Client: My target is a polyketide cyclase/dehydrase and lipid transport protein from Euzebya, possibly a single domain of it.

Target sequence: MSGVASPTPLEAWDEVFVRCTRQQVNAVIVDPASWGVWWPGMVVEQLDDRRFDLTITARAPIPARHHLVVTVDRVRPRDKGLEFSVSGDLDGSGEFFHLDGPRGVVVNHLLRGTTSRRLPRIWLAAHRAIVRAGLTSLKDRMEGGLPPGTEPDRALLAHQAEEMRIFAQEVAQDLAEKAAMAAAAQDATSQPGEGG

Starting minibinder, 87 residues: RFRILDDDEIRPVEYYFYDYRPFFSKNSFFNSIDDLISQVEAKASMISRIRRGDGDDDERRFLRLLLSNPDNRRFFRFVIRLFRRRR

A model of the two together, with the target as the first chain:
């Protein structure tokens, strides 16, 4: 019986403050099928009801290509995020947790597990850069470019509300397209045809 | 009810931002002091709800998870100190 080196335990916690409601941000996070709409370099293929194959390519600051399968374990009630398991380049678990404040919502992303990759702490540093790019993009999409701490006039608030609506619609349309493609693929596999 | 930091509470958050910036880049990130203020307000509100018995199970679990990491405990000690100064 050969010895197996103990995997390095990895843990990461990243957060971003977003000037929106918890419900608004949860609508674009809760279904991983559309994370590619806002998460730079992210390509998602849904494998079944709860499993999602992620390929994440980053070019800066650290070039990386990470492969993970996310399994949604629990969608939290009251739009508070989701709990998931991961496998692939990391074996473990993670979550999004949304924490309300008086000025908006703090979106938390937690990840913990082990990797068999050589240089696991470098892998984690690259992955945290990927997560921070995603969270930054999410904040930018939700806030429509409004500076933090500024109380904008009515026109700027209307612009932000419209940008949020467009973003939410983009996510909803992407989910609908993926559902339609999945239905078409099922129909094709359900109609095996010789001589057809 | 959300807890909002007043002018007397903002200055200590500014000192924390500049004195502990390398620590923040290790455990969390933010784009501005205003974002840090807002993150502190959200966490203070959560702690206040939990202390009053108004927190939900997910908030209590989240706080326990945060406090299991020594770096996070240091940050939350700062938040708790700020909360106590409002008294």
């Amino acid at each position: 019986m050969s010895g197996v080196a103990s995997p390095t335990p990895l843990e990461a916690w990243d957060e971003v403050f977003v000037r929106c409601t918890r419900q608004q941000v949860n609508a674009v996070i809760v279904d991983p099928a559309s994370w590619g709409v806002w998460w730079p370099g992210m390509v998602v293929e849904q494998l079944d009801d709860r499993r999602f194959d992620l390929t994440i390519t980053a070019r800066a600051p650290i070039p990386a290509r990470h492969h993970l399968v996310v399994t949604v374990d629990r969608v939290r009630p009251r739009d508070k995020g989701l709990e998931f398991s991961v496998s692939g380049d990391l074996d473990g678990s993670g979550e999004f947790f949304h924490l309300d404040g008086p000025r908006g919502v703090v979106v938390n992303h937690l990840l913990r597990g082990t990797t068999s990759r050589r240089l696991p702490r470098i892998w984690l540093a690259a992955h945290r850069a990927i997560v921070r790019a995603g969270l930054t993009s999410l904040k930018d999409r939700m806030e429509g470019g409004l500076p933090p701490g500024t109380e904008p006039d009515r026109a700027l608030l209307a612009h932000q509300a419209e940008e949020m609506r467009i973003f939410a619609q983009e996510v909803a349309q992407d989910l609908a397209e993926k559902a339609a493609m999945a239905a078409a693929a099922q129909d094709a596999t359900s109609q095996p045809g010789e001589g057809g | 009810r959300f807890r909002i930091l007043d002018d007397d509470e903002i200055r200590p958050v500014e000192y924390y931002f500049y004195d502990y910036r390398p620590f923040f880049s290790k455990n969390s990130f933010f784009n501005s002091i205003d974002d840090l203020i807002s993150q502190v307000e959200a966490k203070a509100s959560m702690i206040s709800r939990i202390r009053r018995g108004d927190g939900d199970d997910d908030e209590r679990r989240f706080l326990r998870l945060l406090l299991s990491n020594p770096d996070n405990r240091r940050f939350f000690r700062f938040v708790i100190r700020l909360f106590r100064r409002r008294r």

How does the binder sit?

Consultant: The structures and effects here all come from computation, not from experiment. The binder's second and third helices lie across the target's strands. In helix 2, Asp35 forms salt bridges with target Arg19 and Lys139, and Lys43 with target Glu15. In helix 3, Phe62, Leu65 and Leu66 cover the target's Phe97, Asn108, Leu110 and Trp13. Each design builds on the best so far, the template.

Client: What's the likely effect of changing binder Asn27 to Gln and Leu65 to Met?

Consultant: A predicted loss in binding. In the loop before helix 2, Asn27 grazes target Trp13, Asp14, Arg128 and Arg132, whereas Gln finds no lasting partner. Met65 keeps target Leu110 and adds Arg112, but the binder moves and its Phe29 leaves target Val16. Either change could be responsible.

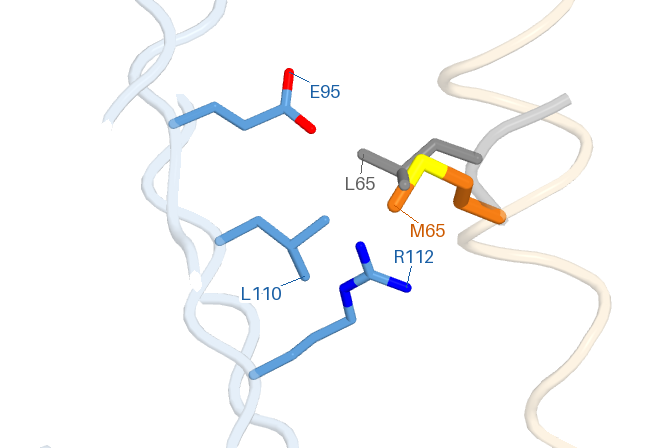
Leu65 to Met near target Glu95, Leu110 and Arg112, with the old side chain gray, the new orange and target residues blue. In every panel, a dashed line is a polar contact in that particular model; the description keeps to bonds found in a majority of the models.

Client: Does the Asn27 to Ser variant hold on to the target more tightly?

Consultant: Seemingly not; its modelled grip loosens. Ser loses Asn's glancing contacts, and the binder resettles, parting its Asp34 from target Gly149. Even light contacts may help position this loop.

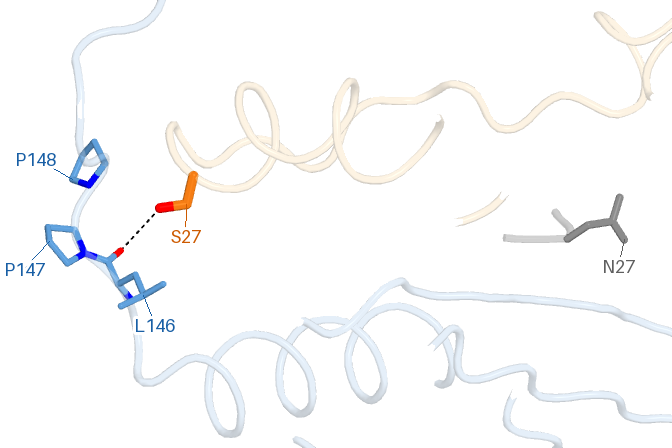
Asn27 to Ser, with the old binder overlaid on the new pose, near target Leu146, Pro147 and Pro148.

Client: Do Asp35 to Pro and Gln39 to Asp make this a weaker binder?

Consultant: Yes, it is predicted to be far weaker, and it cannot be placed reliably on the target. In the template, Asp35 makes its salt bridges and Gln39 rests against target Glu15, Phe17 and Val106. Proline removes the charge and may distort helix 2, while Asp39 could repel target Glu15.

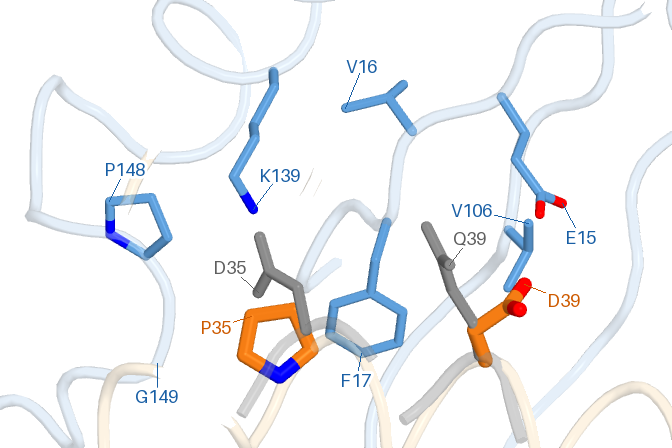
Asp35 to Pro and Gln39 to Asp, with target Glu15, Phe17, Val106 and Lys139.

Client: With Leu66 to Tyr and Asp71 to Glu, does the binder become less sticky?

Consultant: No, it is predicted to be stickier, and this becomes the template. Tyr66 keeps Leu's contact with target Trp13 and adds a hydrogen bond to Glu15. A ring tipped with a hydroxyl suits a spot where an aromatic residue neighbours an acid. Position 71, in helix 4, has no stable contact either way, so Tyr is the likelier contributor, though it is not isolated.

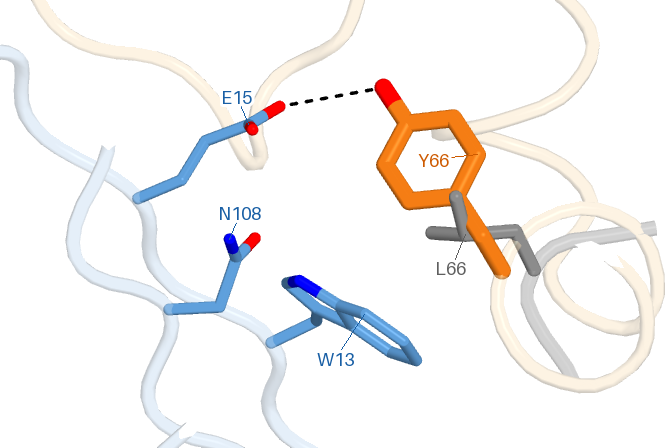
Leu66 to Tyr beside target Trp13, Glu15 and Asn108.

Client: What should I expect from Ser25 to Gln with Phe62 to Leu?

Consultant: A large predicted loss in binding. Loop position 25 engages the target in neither form. Phe62 lies against target Trp13, Phe97 and Asn108, and Leu no longer reaches Asn108. Binder Asn69 also loses its hydrogen bond to target Glu11. A broad, flat ring may fill this patch better than a branched chain.

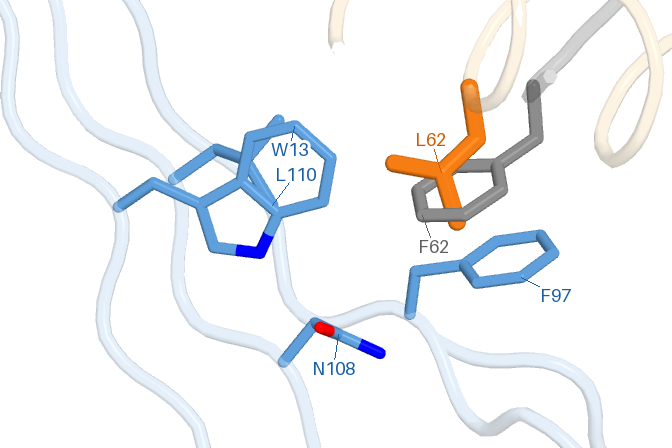
Phe62 to Leu, with the old binder overlaid on the new pose, among target Trp13, Phe97, Asn108 and Leu110.

Client: Does the Phe29 to Ile variant hold on more tightly?

Consultant: Seemingly yes, by the predictions, and it is the new template. Like Phe, this loop Ile touches target Glu15, Val16, Arg132 and Leu135, but its backbone now hydrogen bonds to that of Glu15. Beta-branched residues favor extended backbones, which may help the loop line up with the target's strand.

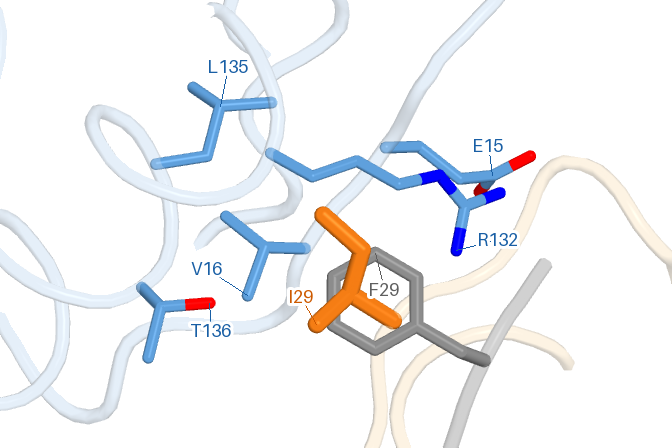
Phe29 to Ile, with the old binder overlaid on the new pose, near target Glu15, Val16, Arg132 and Leu135.

Client: Do Glu41 to Ser and Lys43 to Arg weaken the binder?

Consultant: Yes, computed binding is far weaker. Both sit in helix 2. Ser41 still touches target Pro102 but forfeits Glu's salt bridge to Arg103, while Arg43 preserves the bridge to target Glu15. The missing charge pair is a plausible cause, though the bulkier Arg may contribute.

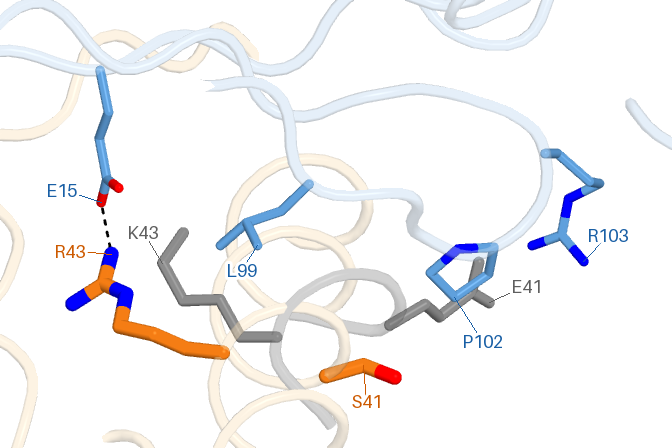
Glu41 to Ser and Lys43 to Arg, with target Glu15, Leu99, Pro102 and Arg103.

Client: With Ala42 to Thr and Lys43 to Tyr, is the binder less sticky?

Consultant: No, it is expected to be stickier, and both changes enter the template. Ala42 meets only target Leu99, while Thr also reaches Gly101 and Val106. Tyr43 trades the salt bridge for hydrogen bonds to target Glu15 and Asn108, and lays its ring against Leu99 and Val106. Binder Ser28 and Gln39 gain hydrogen bonds to target Glu15 too. Together the changes seem to cover more nonpolar surface while keeping that acid supplied with partners.

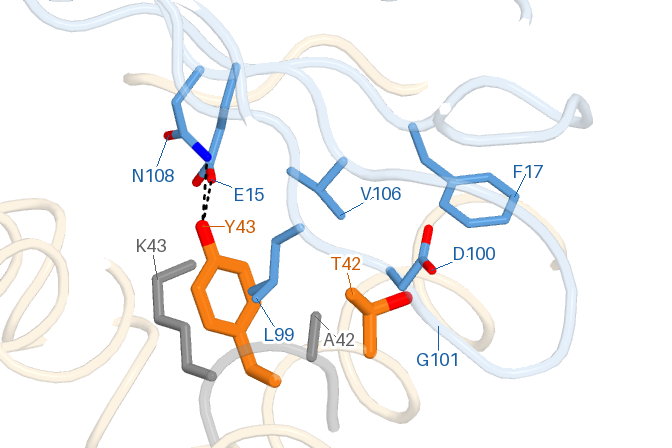
Ala42 to Thr and Lys43 to Tyr, with target Glu15, Leu99, Gly101, Val106 and Asn108.

Client: What's the likely effect of Phe2 to Leu with Asn27 to Ser?

Consultant: Predicted binding falls. Position 2, in the opening loop, has no persistent contact in the template or the variant. Asn27 by now leans on target Trp13 and hydrogen bonds to Arg128 and the Glu15 backbone. Ser keeps the backbone bond and finds target Arg132, but gives up Trp13 and Arg128, perhaps a poor exchange.

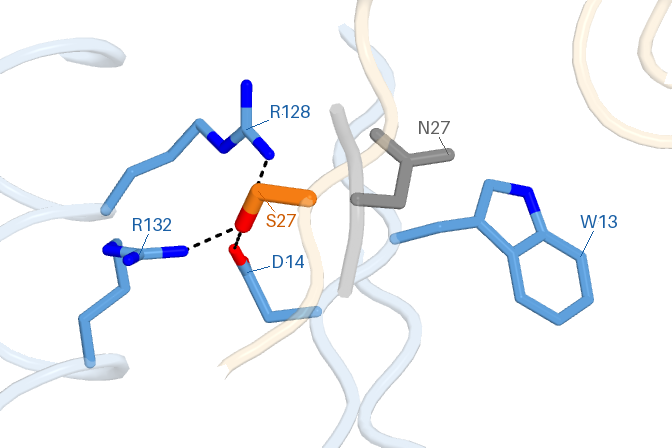
Asn27 to Ser near target Trp13, Asp14, Arg128 and Arg132.

Client: Does pairing Arg3 to Ile with Phe62 to Leu tighten the hold?

Consultant: Seemingly not; the modelled grip loosens greatly. Loop position 3 has no regular partner before or after. Leu62 again keeps target Trp13 and Phe97 but misses Asn108, and binder Asn27 loses its bond to target Arg128. Suspicion falls on Leu62, since it has now fared badly alongside different changes.

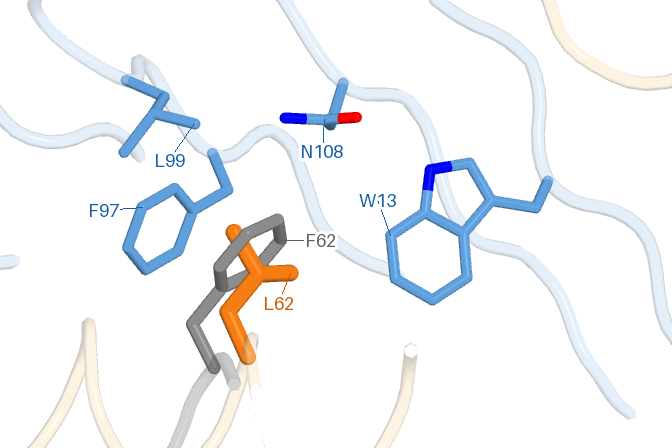
Phe62 to Leu among target Trp13, Phe97, Leu99 and Asn108.

Client: Does Asn27 to Ser alone make this template a weaker binder?

Consultant: Yes, weaker in the predictions. Ser only rests against target Asp14, without Asn's links to Trp13, Glu15 and Arg128. Asn's amide may have just the right reach, since Ser is shorter, and the earlier design carrying the longer Gln also loses ground.

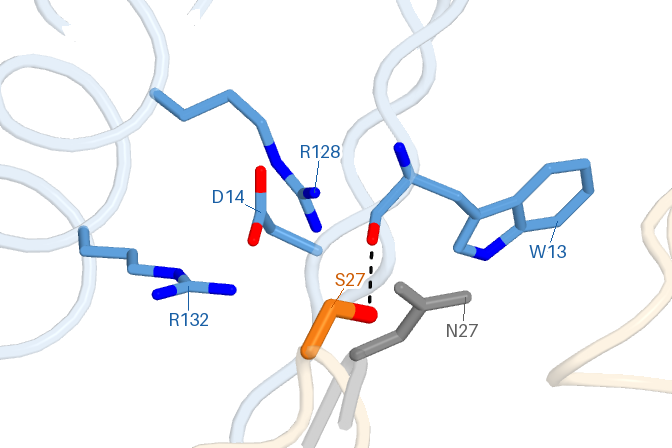
Asn27 to Ser beside target Trp13, Asp14, Arg128 and Arg132.

Client: With Arg3 to Ile and Tyr66 to Pro, does the binder become less sticky?

Consultant: Yes, far less sticky, as computed. Position 3 remains unengaged. Pro66 abandons Tyr's contacts with target Trp13 and Glu15 and merely brushes Glu11 and Arg112. Binder Leu65 leaves target Trp13 as well. Proline lacks a backbone hydrogen bond donor, so it may also disturb helix 3.

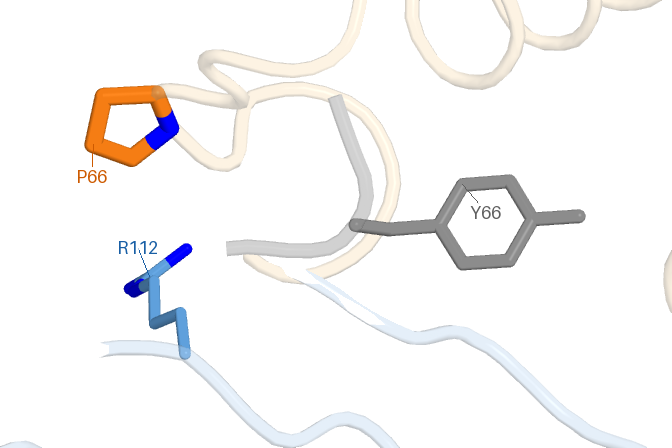
Tyr66 to Pro, with the old binder overlaid on the new pose, near target Arg112.

Client: What are Leu65 to Asp and Arg85 to Glu likely to do?

Consultant: They bring a large predicted loss in binding. Leu65 spans target Trp13 and Leu110, while Asp retains only Trp13 and brings charge to a greasy patch. In helix 4, Arg85 forms a salt bridge with target Glu170, and Glu loses that contact. Both changes could be costly.

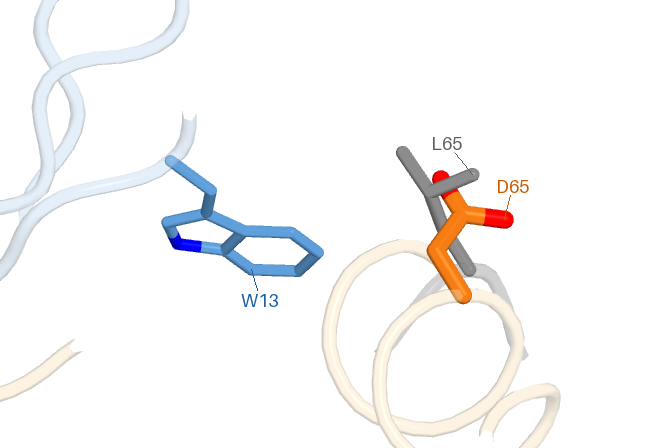
Leu65 to Asp, with the old binder overlaid on the new pose, beside target Trp13.

Client: Does the variant with Asn31 to Arg and Asp34 to Glu hold on more tightly?

Consultant: Seemingly not; its predicted grip stays similar, so the template stands. Loop residue Asn31 skims target Lys139, whereas Arg lies against it and pairs with Asp140. In helix 2, Glu34 swaps Asp's faint contact with target Arg19 for one with Gly149. The added contacts bring no clear benefit, perhaps because water competes for these charges.

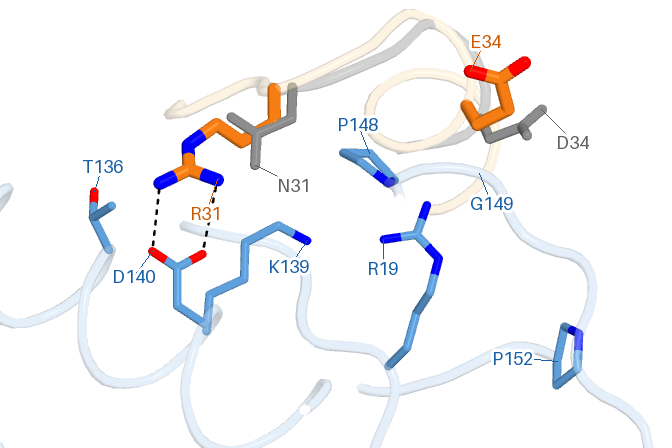
Asn31 to Arg and Asp34 to Glu, with target Arg19, Lys139, Asp140 and Gly149.

Client: Do Ile4 to Glu and Tyr66 to Phe make it a weaker binder?

Consultant: Yes, it is predicted to be far weaker. Phe66 stays on target Trp13 but has no hydroxyl to bond with Glu15, and binder Tyr43 loses target Val106 and Asn108. In the opening loop, Glu4 meets target Arg154, where the template's Ile has no firm contact. This suggests the hydroxyl matters, though Glu4 may share the blame.

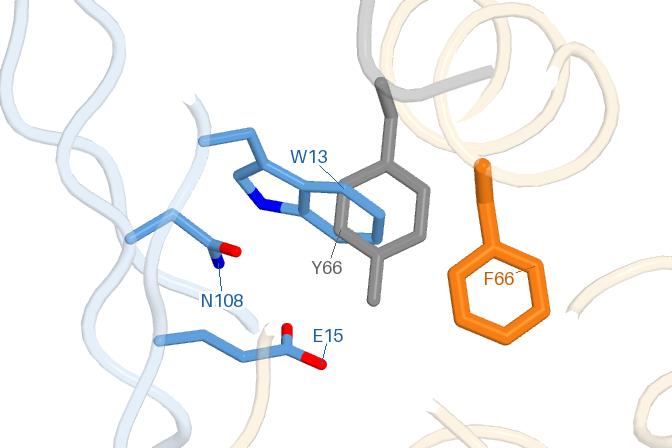
Tyr66 to Phe beside target Trp13, Glu15 and Asn108.

Client: With only Phe62 to Leu, is the binder less sticky?

Consultant: Yes, far less sticky in the model, so this change suffices by itself. Leu keeps target Trp13 and Phe97 and picks up Leu110, but again loses Asn108. The binder moves, separating its Asn27 from target Arg128 and its Tyr43 from target Val106. The ring's shape appears to matter beyond simple greasiness.

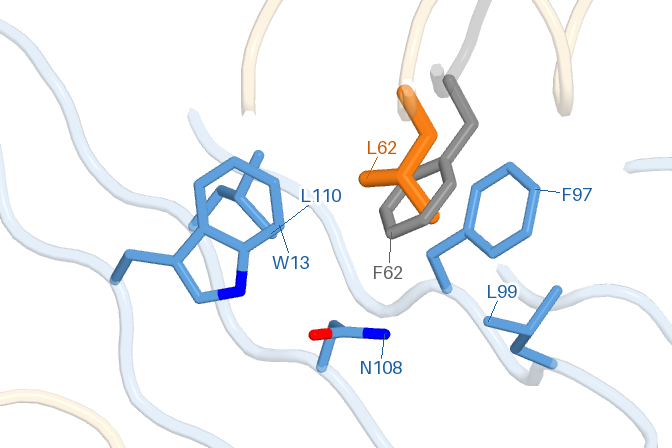
Phe62 to Leu among target Trp13, Phe97, Leu99, Asn108 and Leu110.

Client: What's the likely effect of Ser38 to Gly?

Consultant: No real change in predicted binding, and the template keeps Ser. In helix 2, Ser38 sits against target Phe17, which Gly only grazes. That small contact apparently contributes little.

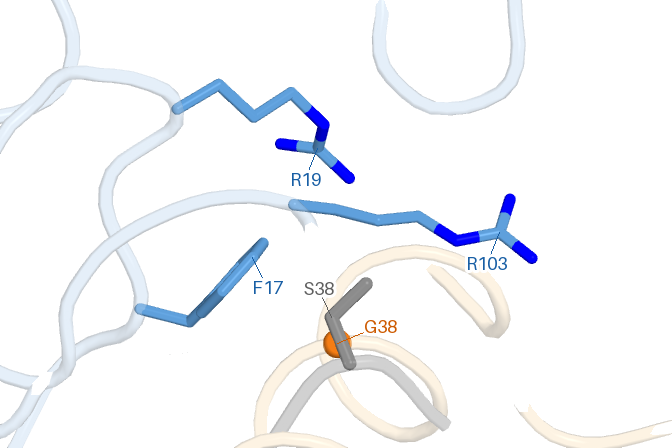
Ser38 to Gly near target Phe17, Arg19 and Arg103.

Client: Do Leu5 to Trp and Arg87 to His give a tighter hold?

Consultant: Seemingly not; the computed grip is similar, and neither is kept. Both lie in loops at the binder's ends, without lasting target contacts before or after, which probably explains the indifference.

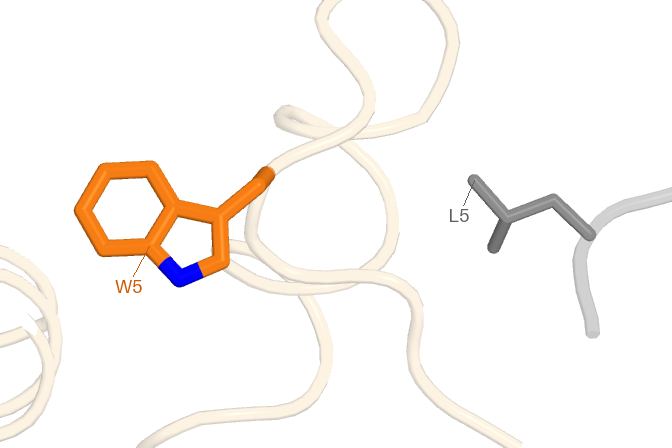
Leu5 to Trp, with the old binder overlaid on the new pose and no target residue close enough to draw.

Client: Which design is best overall?

Consultant: The one carrying Phe29 to Ile, Ala42 to Thr, Lys43 to Tyr, Leu66 to Tyr and Asp71 to Glu. It is predicted to bind far better than the start, with a confidently modelled interface.

Final sequence: RFRILDDDEIRPVEYYFYDYRPFFSKNSIFNSIDDLISQVETYASMISRIRRGDGDDDERRFLRLYLSNPENRRFFRFVIRLFRRRR

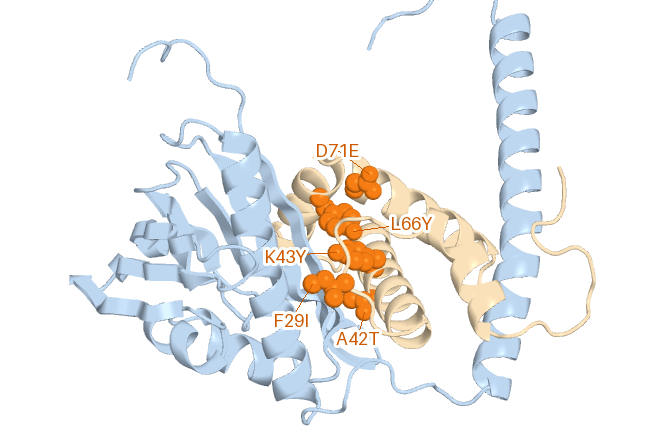
The whole final complex, with the target pale blue, the binder pale orange and side chains that differ from the start as orange spheres.

Client: So what does this target want from a binder?

Consultant: The predictions favor covering the nonpolar patches on its strands while offering hydrogen bonds to its Glu15. On binder helix 3, that means an aromatic Phe62, probably a nonpolar Leu65, and Tyr66, with a ring for target Trp13 and a hydroxyl for Glu15. On helix 2, Thr42 and Tyr43 together suit target Leu99, Val106 and Asn108. In the binder's loop, the short amide of Asn27 and the branched Ile29 go with backbone pairing to target Glu15. The evidence is cleanest for positions 27, 29 and 62, each changed alone.

The predictions also favor keeping the salt bridges from binder Asp35, Glu41 and Arg85, though that rests on paired changes. They argue against Leu at 62, Ser at 27 and, less directly, proline in the contacting helices, an acid at 39 or 65, and Phe at 66. They show little to gain from extra charge pairing at 31 or larger side chains that never reach the target.